Student: The site I'm looking at features a phenylalanine on one of the target's strands, close to an aspartate and an arginine. The target is a RelE/ParE family toxin from a type II toxin-antitoxin system of Treponema, and the binder is a 91-residue minibinder.

Target: MEVEKKIHADFFKTEQNNEPVRDFLKALSPEDKKSVGADIMAVEMSWPIGYPMVRKLDTDLWEVRTGISDKRIGRIMFTVSGNTMILLDLFDNCVVE

Starting binder: MSKKELGYFLINVLRNIGGLDRETRAMIVVLVLRFFSSLYSGDPEKARDPRYQKRFEEARKAYEEAKKDPSEENARKFAEELEKFLEEFYQ

The predicted pose of the binder on its target:
Amino acid sequence: MEVEKKIHADFFKTEQNNEPVRDFLKALSPEDKKSVGADIMAVEMSWPIGYPMVRKLDTDLWEVRTGISDKRIGRIMFTVSGNTMILLDLFDNCVVE
Amino acid sequence: MSKKELGYFLINVLRNIGGLDRETRAMIVVLVLRFFSSLYSGDPEKARDPRYQKRFEEARKAYEEAKKDPSEENARKFAEELEKFLEEFYQ
Repeated sequence: MEVEKKIHADFFKTEQNNEPVRDFLKALSPEDKKSVGADIMAVEMSWPIGYPMVRKLDTDLWEVRTGISDKRIGRIMFTVSGNTMILLDLFDNCVVE
Repeated sequence: MSKKELGYFLINVLRNIGGLDRETRAMIVVLVLRFFSSLYSGDPEKARDPRYQKRFEEARKAYEEAKKDPSEENARKFAEELEKFLEEFYQ
């Protein structure tokens, strides 16, 4: 019996075929890549989902927060179109103060 | 969702930014510029055309103000310049 995703993540692709979120993930260590990937998959499996993992920012705009090593927080902004969560961009904020 | 549709969606996000904390508003401003910069530079013929260069430069000036101070007013001005750019870009 296969586990069913509620929504499917896809990477936003620019006109130049660059994928900002995918490129960020490729630059992570194997451990961080696995951790961030698991957080994205958790959204896919449980959508719709809210705090603390996902915050709604506007109609059809959300962010998923994912922990990265060294007390960093990744904030991945996404929109939903049909049954797809489109990963638009990522911001890497260091937790300060 | 087409790039044109996503562009208008993001413009509307800027117009409705007021309920968010400052840090999140600043992130949205940056995200929107990155999207439009990718759109603009992804069309070499239009990127070389002075008309589109000038229109995008006006949007970037509004971006710089919204980056410094992501107020509702500055976000709306940025959205307005992006809408002018987008309308022309897909004509």

Tutor: That phenylalanine is the target's F91, and its neighbors are D89 and R75. The binder lays its first two helices across these strands and the nearby loops. Every structure and outcome we discuss is computed, and none is measured. Each variant is compared with the incumbent, the best design so far.

Student: In helix 2, binder F35 rests against target F12. What does F35H do?

Tutor: Predicted affinity is lower. Histidine still meets F12, but binder I28 loses target M77 and binder S38 loses target T14. A more polar ring is probably a poorer partner for phenylalanine.

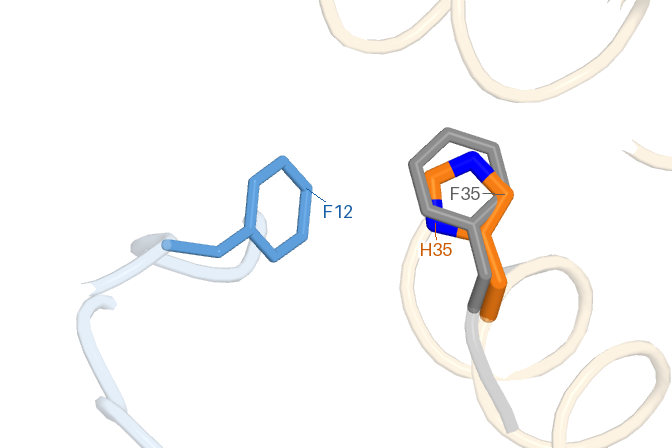
F35H beside target F12, with the old side chain in gray, the new one in orange and the target's residues in blue. These views use one predicted model apiece and draw its polar contacts as dashes; the text follows the consensus of the predictions, so the two can differ.

Student: Binder L20, in the loop between the helices, touches target L57. How does L20Y fare?

Tutor: The modelled interface deteriorates sharply, and the binder has no reliable placement. With no contacts to inspect, I can only infer that a long ring with a hydroxyl fits badly where the two leucines meet.

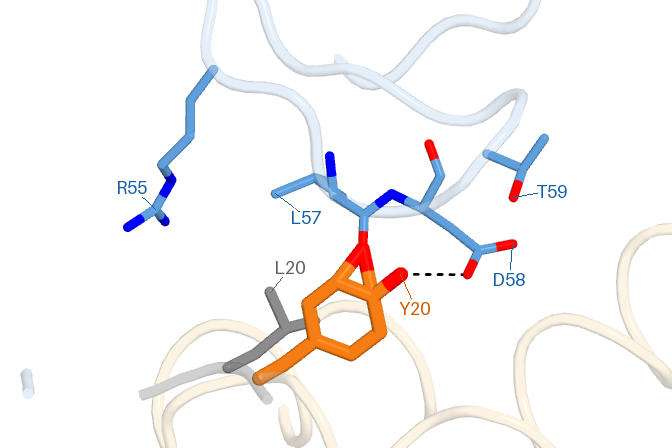
L20Y with target R55, L57, D58 and T59.

Student: Binder M27, on helix 2, lies against target R75, M77 and F91. What about M27T?

Tutor: It is computed to be strongly unfavorable, and no trustworthy complex emerges. Threonine is shorter and partly polar, so it likely cannot cover the greasy patch formed by M77, F91 and the stem of R75.

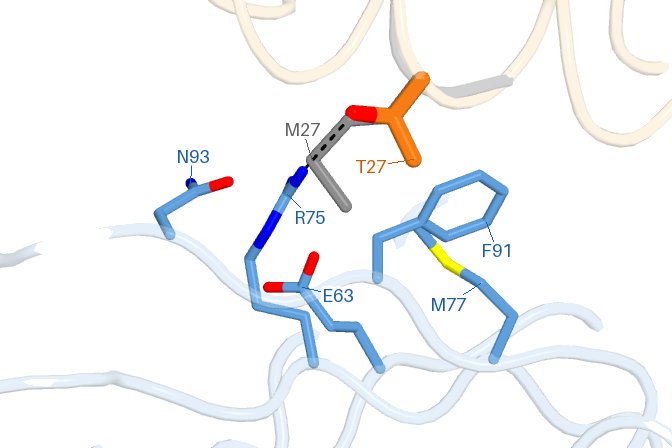
M27T with target E63, R75, M77, F91 and N93.

Student: And if that same methionine becomes alanine, M27A?

Tutor: The modelled interface deteriorates. Alanine keeps F91 but reaches neither R75 nor M77. Being small and nonpolar, it suggests that lost bulk carries a cost even when no polar group is added.

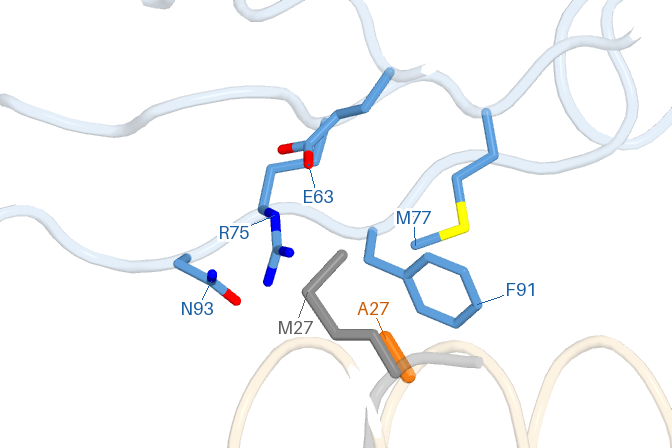
M27A with target E63, R75, M77, F91 and N93.

Student: On helix 1, binder V13 sits against target D58 and L61. What happens with V13Y?

Tutor: Predicted affinity is much lower, and the binder's position becomes uncertain. A space that suits valine may simply be too tight for tyrosine.

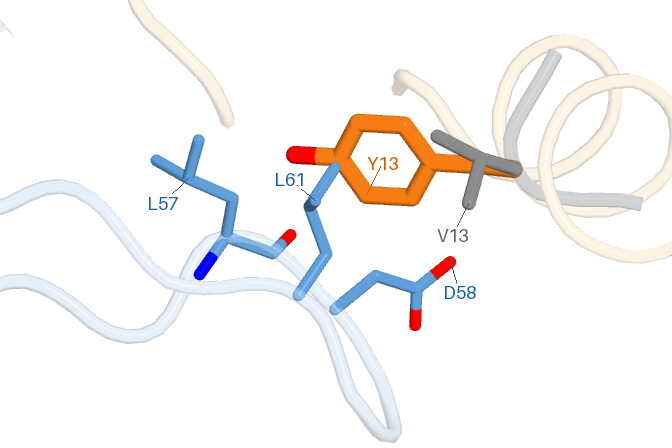
V13Y with target L57, D58 and L61.

Student: Binder L6, on the same helix, contacts target F12 and L88. How about L6Q?

Tutor: The modelled interface deteriorates severely, leaving no dependable binding arrangement. Glutamine is close to leucine in size, so polarity is the likelier problem: its amide needs hydrogen-bond partners, which those two hydrophobic side chains don't offer.

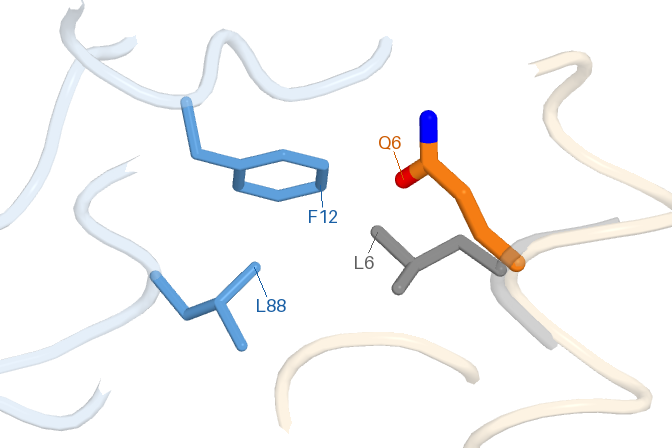
L6Q with target F12 and L88.

Student: Binder V30, on helix 2, leans on target F91. What does V30T give?

Tutor: Predicted affinity is higher, and this variant becomes the incumbent. Threonine has nearly valine's shape and still touches F91. Its hydroxyl may be comfortable at a partly exposed edge, though the contacts don't explain the gain.

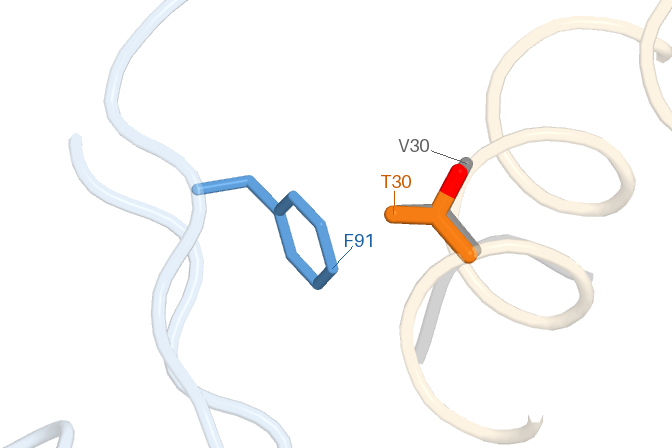
V30T with target F91.

Student: With T30 in place, binder E23 on helix 2 forms a salt bridge to target R75. What is the result of E23F?

Tutor: That mutation is computed to be unfavorable. The ring lies against R75, as aromatic rings often do with arginine, but this apparently doesn't make up for the lost charge pair.

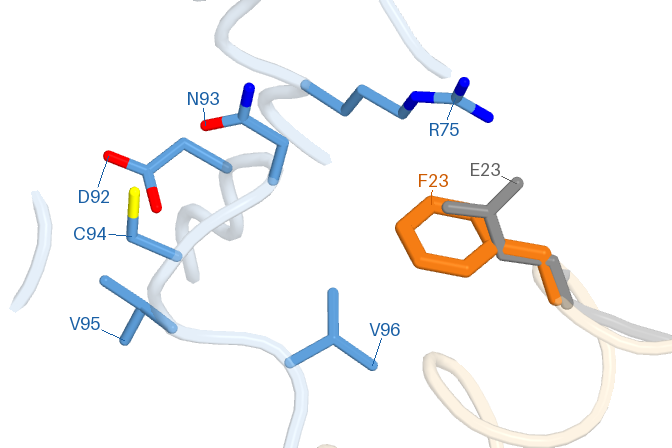
E23F with target R75, D92, N93, C94, V95 and V96.

Student: Binder M27 still touches target R75, M77 and F91. What does M27A do on this background?

Tutor: Here predicted affinity is far lower. Again alanine retains only F91, which points to the same underfilled patch. The contacts don't show why the penalty is larger alongside T30.

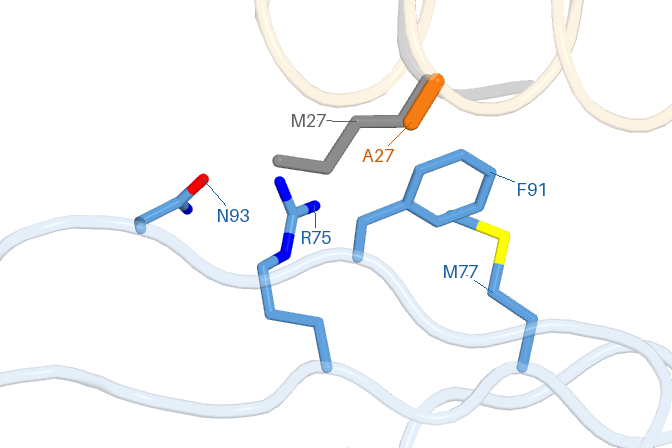
M27A with target R75, M77, F91 and N93.

Student: A turn further along, binder L31 meets target M77, D89 and F91. Does L31I change anything?

Tutor: The modelled interface deteriorates. Isoleucine keeps M77 and D89 but loses F91, and a new hydrogen bond from binder R34 to the backbone of target L90 doesn't compensate. The two isomers branch at different points, so shape probably matters here as well as greasiness.

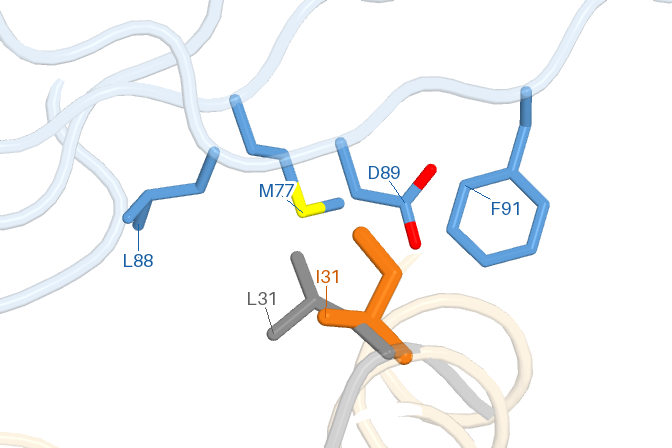
L31I with target M77, L88, D89 and F91.

Student: Binder L39, later in helix 2, only grazes target E15. What about L39D?

Tutor: It is computed to be highly unfavorable. Aspartate touches E15 and hydrogen-bonds to its backbone, while binder K3 loses both target F12 and its hydrogen bond to the backbone of target K13. Placing a negative charge beside glutamate plausibly costs more than the new bond returns.

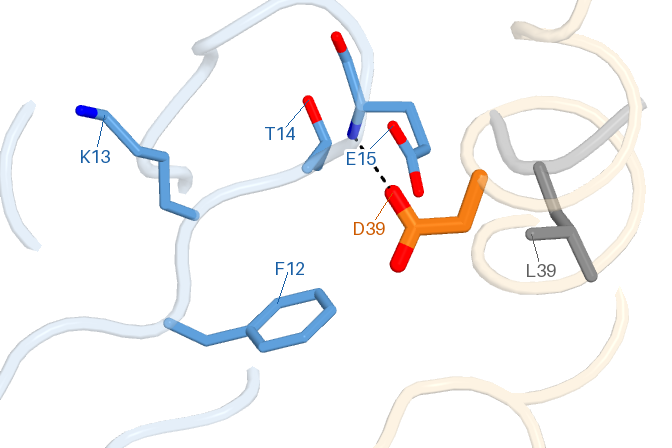
L39D with target F12, K13, T14 and E15.

Student: Back at binder F35, against target F12, how does F35M compare?

Tutor: Predicted affinity is about the same, so the incumbent stays. Methionine touches target F12 and L88, and binder R34 gains target F91. Meanwhile binder L6 loses L88, and binder K3 again loses F12 and its backbone bond to K13, so those K3 losses alone seem unlikely to explain L39D. Taken with the histidine result, this suggests that position 35 needs hydrophobic bulk more than it needs a ring.

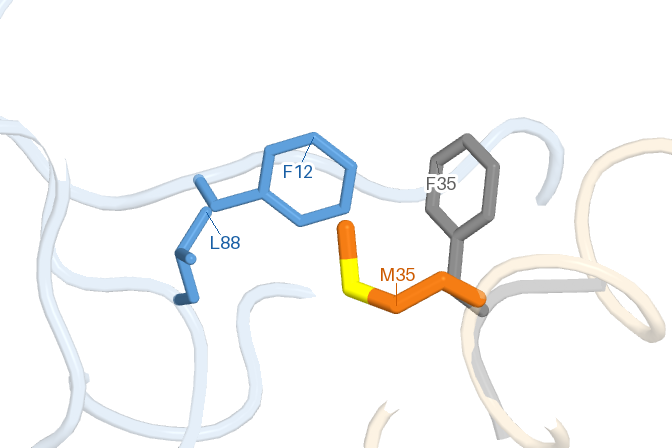
F35M with target F12 and L88.

Student: What if binder M27, against target R75, M77 and F91, becomes isoleucine, M27I?

Tutor: The modelled interface improves, and I27 joins T30 in the incumbent. Isoleucine keeps all of methionine's partners. Binder I28 shifts from target M77 to L61, and binder R34 gains F91. Unlike threonine or alanine, isoleucine is both sizable and nonpolar, and it may fill the patch with less flexibility to give up than methionine.

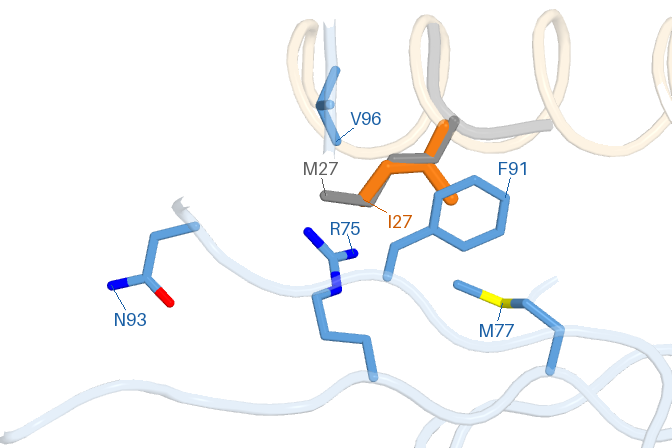
M27I with target R75, M77, F91, N93 and V96.

Student: Binder S41, toward the end of helix 2, hydrogen-bonds to target Q16. What comes of S41T?

Tutor: The modelled interface is essentially unchanged, and the incumbent keeps serine. Threonine preserves the bond to Q16, and binder L39 now contacts target E15. Either hydroxyl seems to serve.

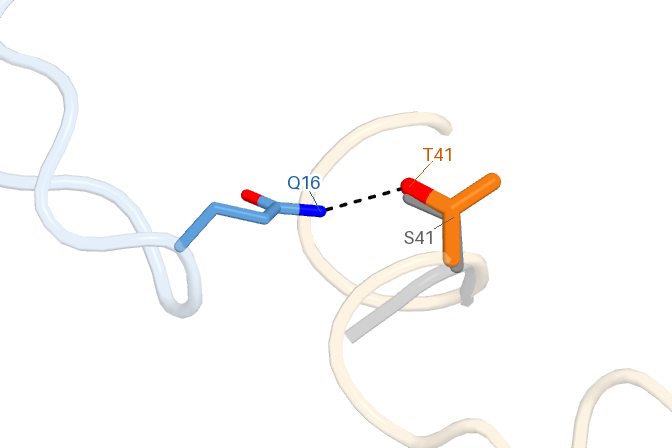
S41T with target Q16.

Student: Binder R34, on helix 2, forms a salt bridge with target D89 and lies against F91. How does R34L do?

Tutor: Predicted affinity is drastically lower, with no credible docked structure. Leucine could offer F91 a nonpolar surface, but it has no charge to pair with D89, which is the likely trouble.

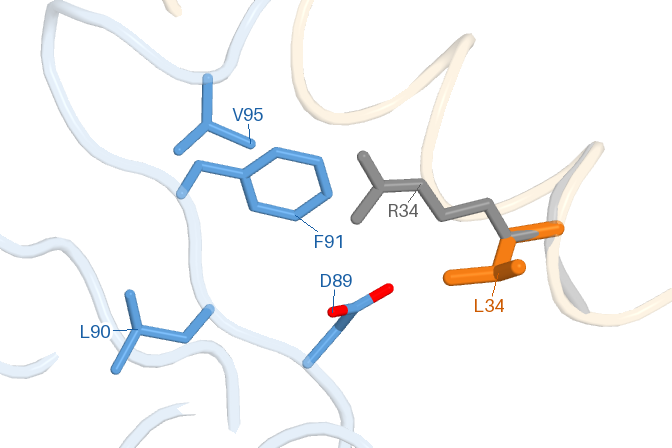
R34L laid onto the earlier design's pose, with target D89, L90, F91 and V95.

Student: On helix 1, binder F9 contacts target D60 and L61. What is the effect of F9A?

Tutor: It is computed to be favorable, and A9 is carried forward with I27 and T30. Alanine touches only D60. Elsewhere, binder L31 gains target L61 while binder L20 loses target L57. Removing the ring may let the helices settle differently against the strands, so a large side chain that makes contacts isn't necessarily helping.

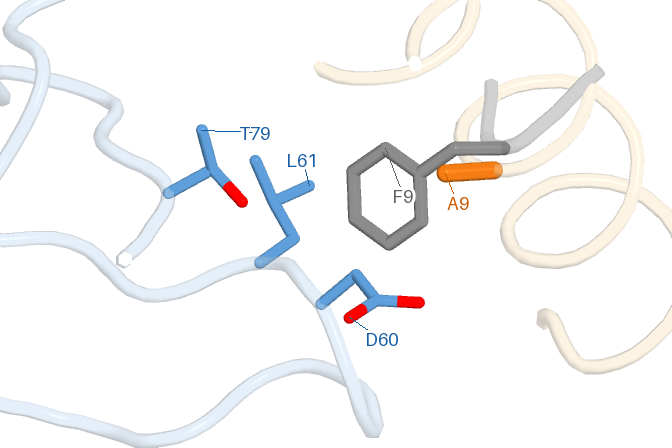
F9A with target D60, L61 and T79.

Student: In this incumbent, binder R34 still pairs with target D89 and touches F91. What about R34I?

Tutor: The modelled interface deteriorates greatly, and the binder can't be placed with any certainty. Like leucine, isoleucine is shorter than arginine and uncharged, so it presumably leaves D89 without a partner.

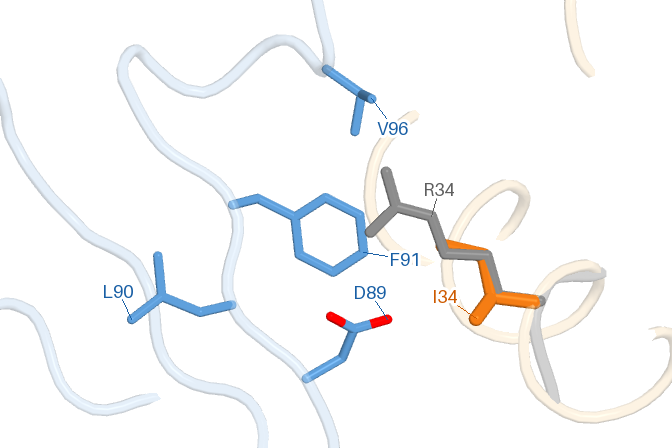
R34I laid onto the earlier design's pose, with target D89, L90, F91 and V96.

Student: And R34Y, replacing that same arginine beside target D89 and F91?

Tutor: Much lower predicted affinity, again without a well-defined complex. Tyrosine could in principle meet F91 with its ring and D89 with its hydroxyl. Since it fares as poorly as leucine and isoleucine, the positive charge on a long, flexible chain is probably what matters.

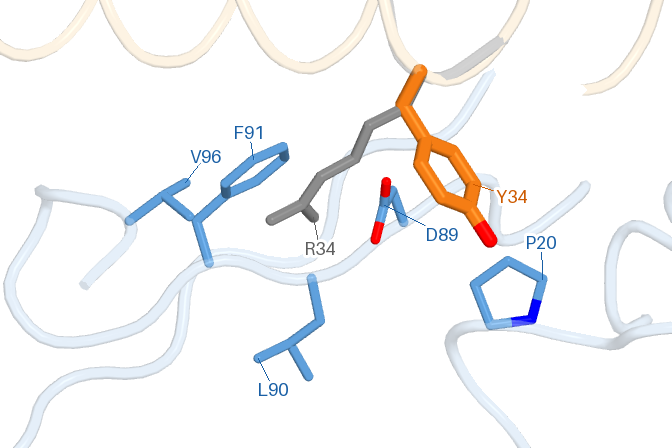
R34Y laid onto the earlier design's pose, with target P20, D89, L90, F91 and V96.

Student: Which design comes out best overall?

Tutor: The one carrying F9A, M27I and V30T. Its predicted affinity is far higher than the starting binder's, and its interface is modelled with confidence.

Final binder: MSKKELGYALINVLRNIGGLDRETRAIIVTLVLRFFSSLYSGDPEKARDPRYQKRFEEARKAYEEAKKDPSEENARKFAEELEKFLEEFYQ

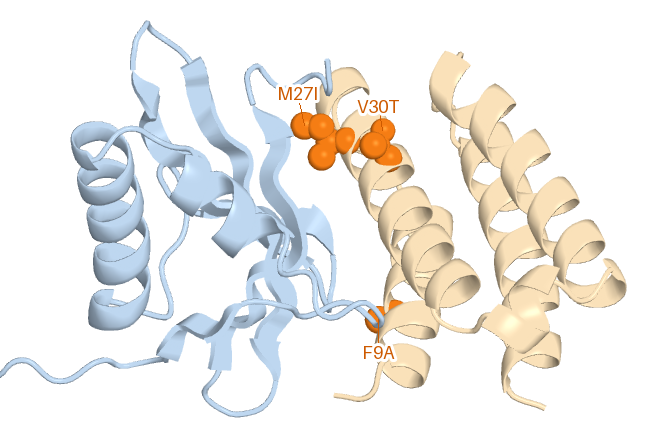
The whole final complex, with the target in pale blue, the binder in pale orange and the side chains that differ from the start as orange spheres.

Student: So what does this target want from a binder?

Tutor: The predictions favor a well-fitted hydrophobic center over target M77 and F91, with isoleucine at binder position 27 and leucine at 31. Beside it, they favor threonine at 30 and, strongly, arginine at 34 to pair with target D89. Target F12 is best met by nonpolar side chains: leucine at binder position 6, and phenylalanine or methionine at 35. Near target D58, D60 and L61, smaller residues do better, with alanine at 9 and valine at 13.

Around the rim, serine or threonine at binder position 41 suits target Q16. Glutamate is preferred to phenylalanine at 23, although in the final model it touches target C94 and no longer bridges to R75. That model also pairs binder K3 with target E15 and binder D21 with target R55, and has binder T24 hydrogen-bonding to R55 and R75, but no variant tests those binder positions.

The predictions argue against tyrosine at binder positions 13 and 20, polar replacements at 6 and 35, small side chains at 27, isoleucine at 31, an acid at 39 next to target E15, and trading the arginine at 34 for an uncharged side chain.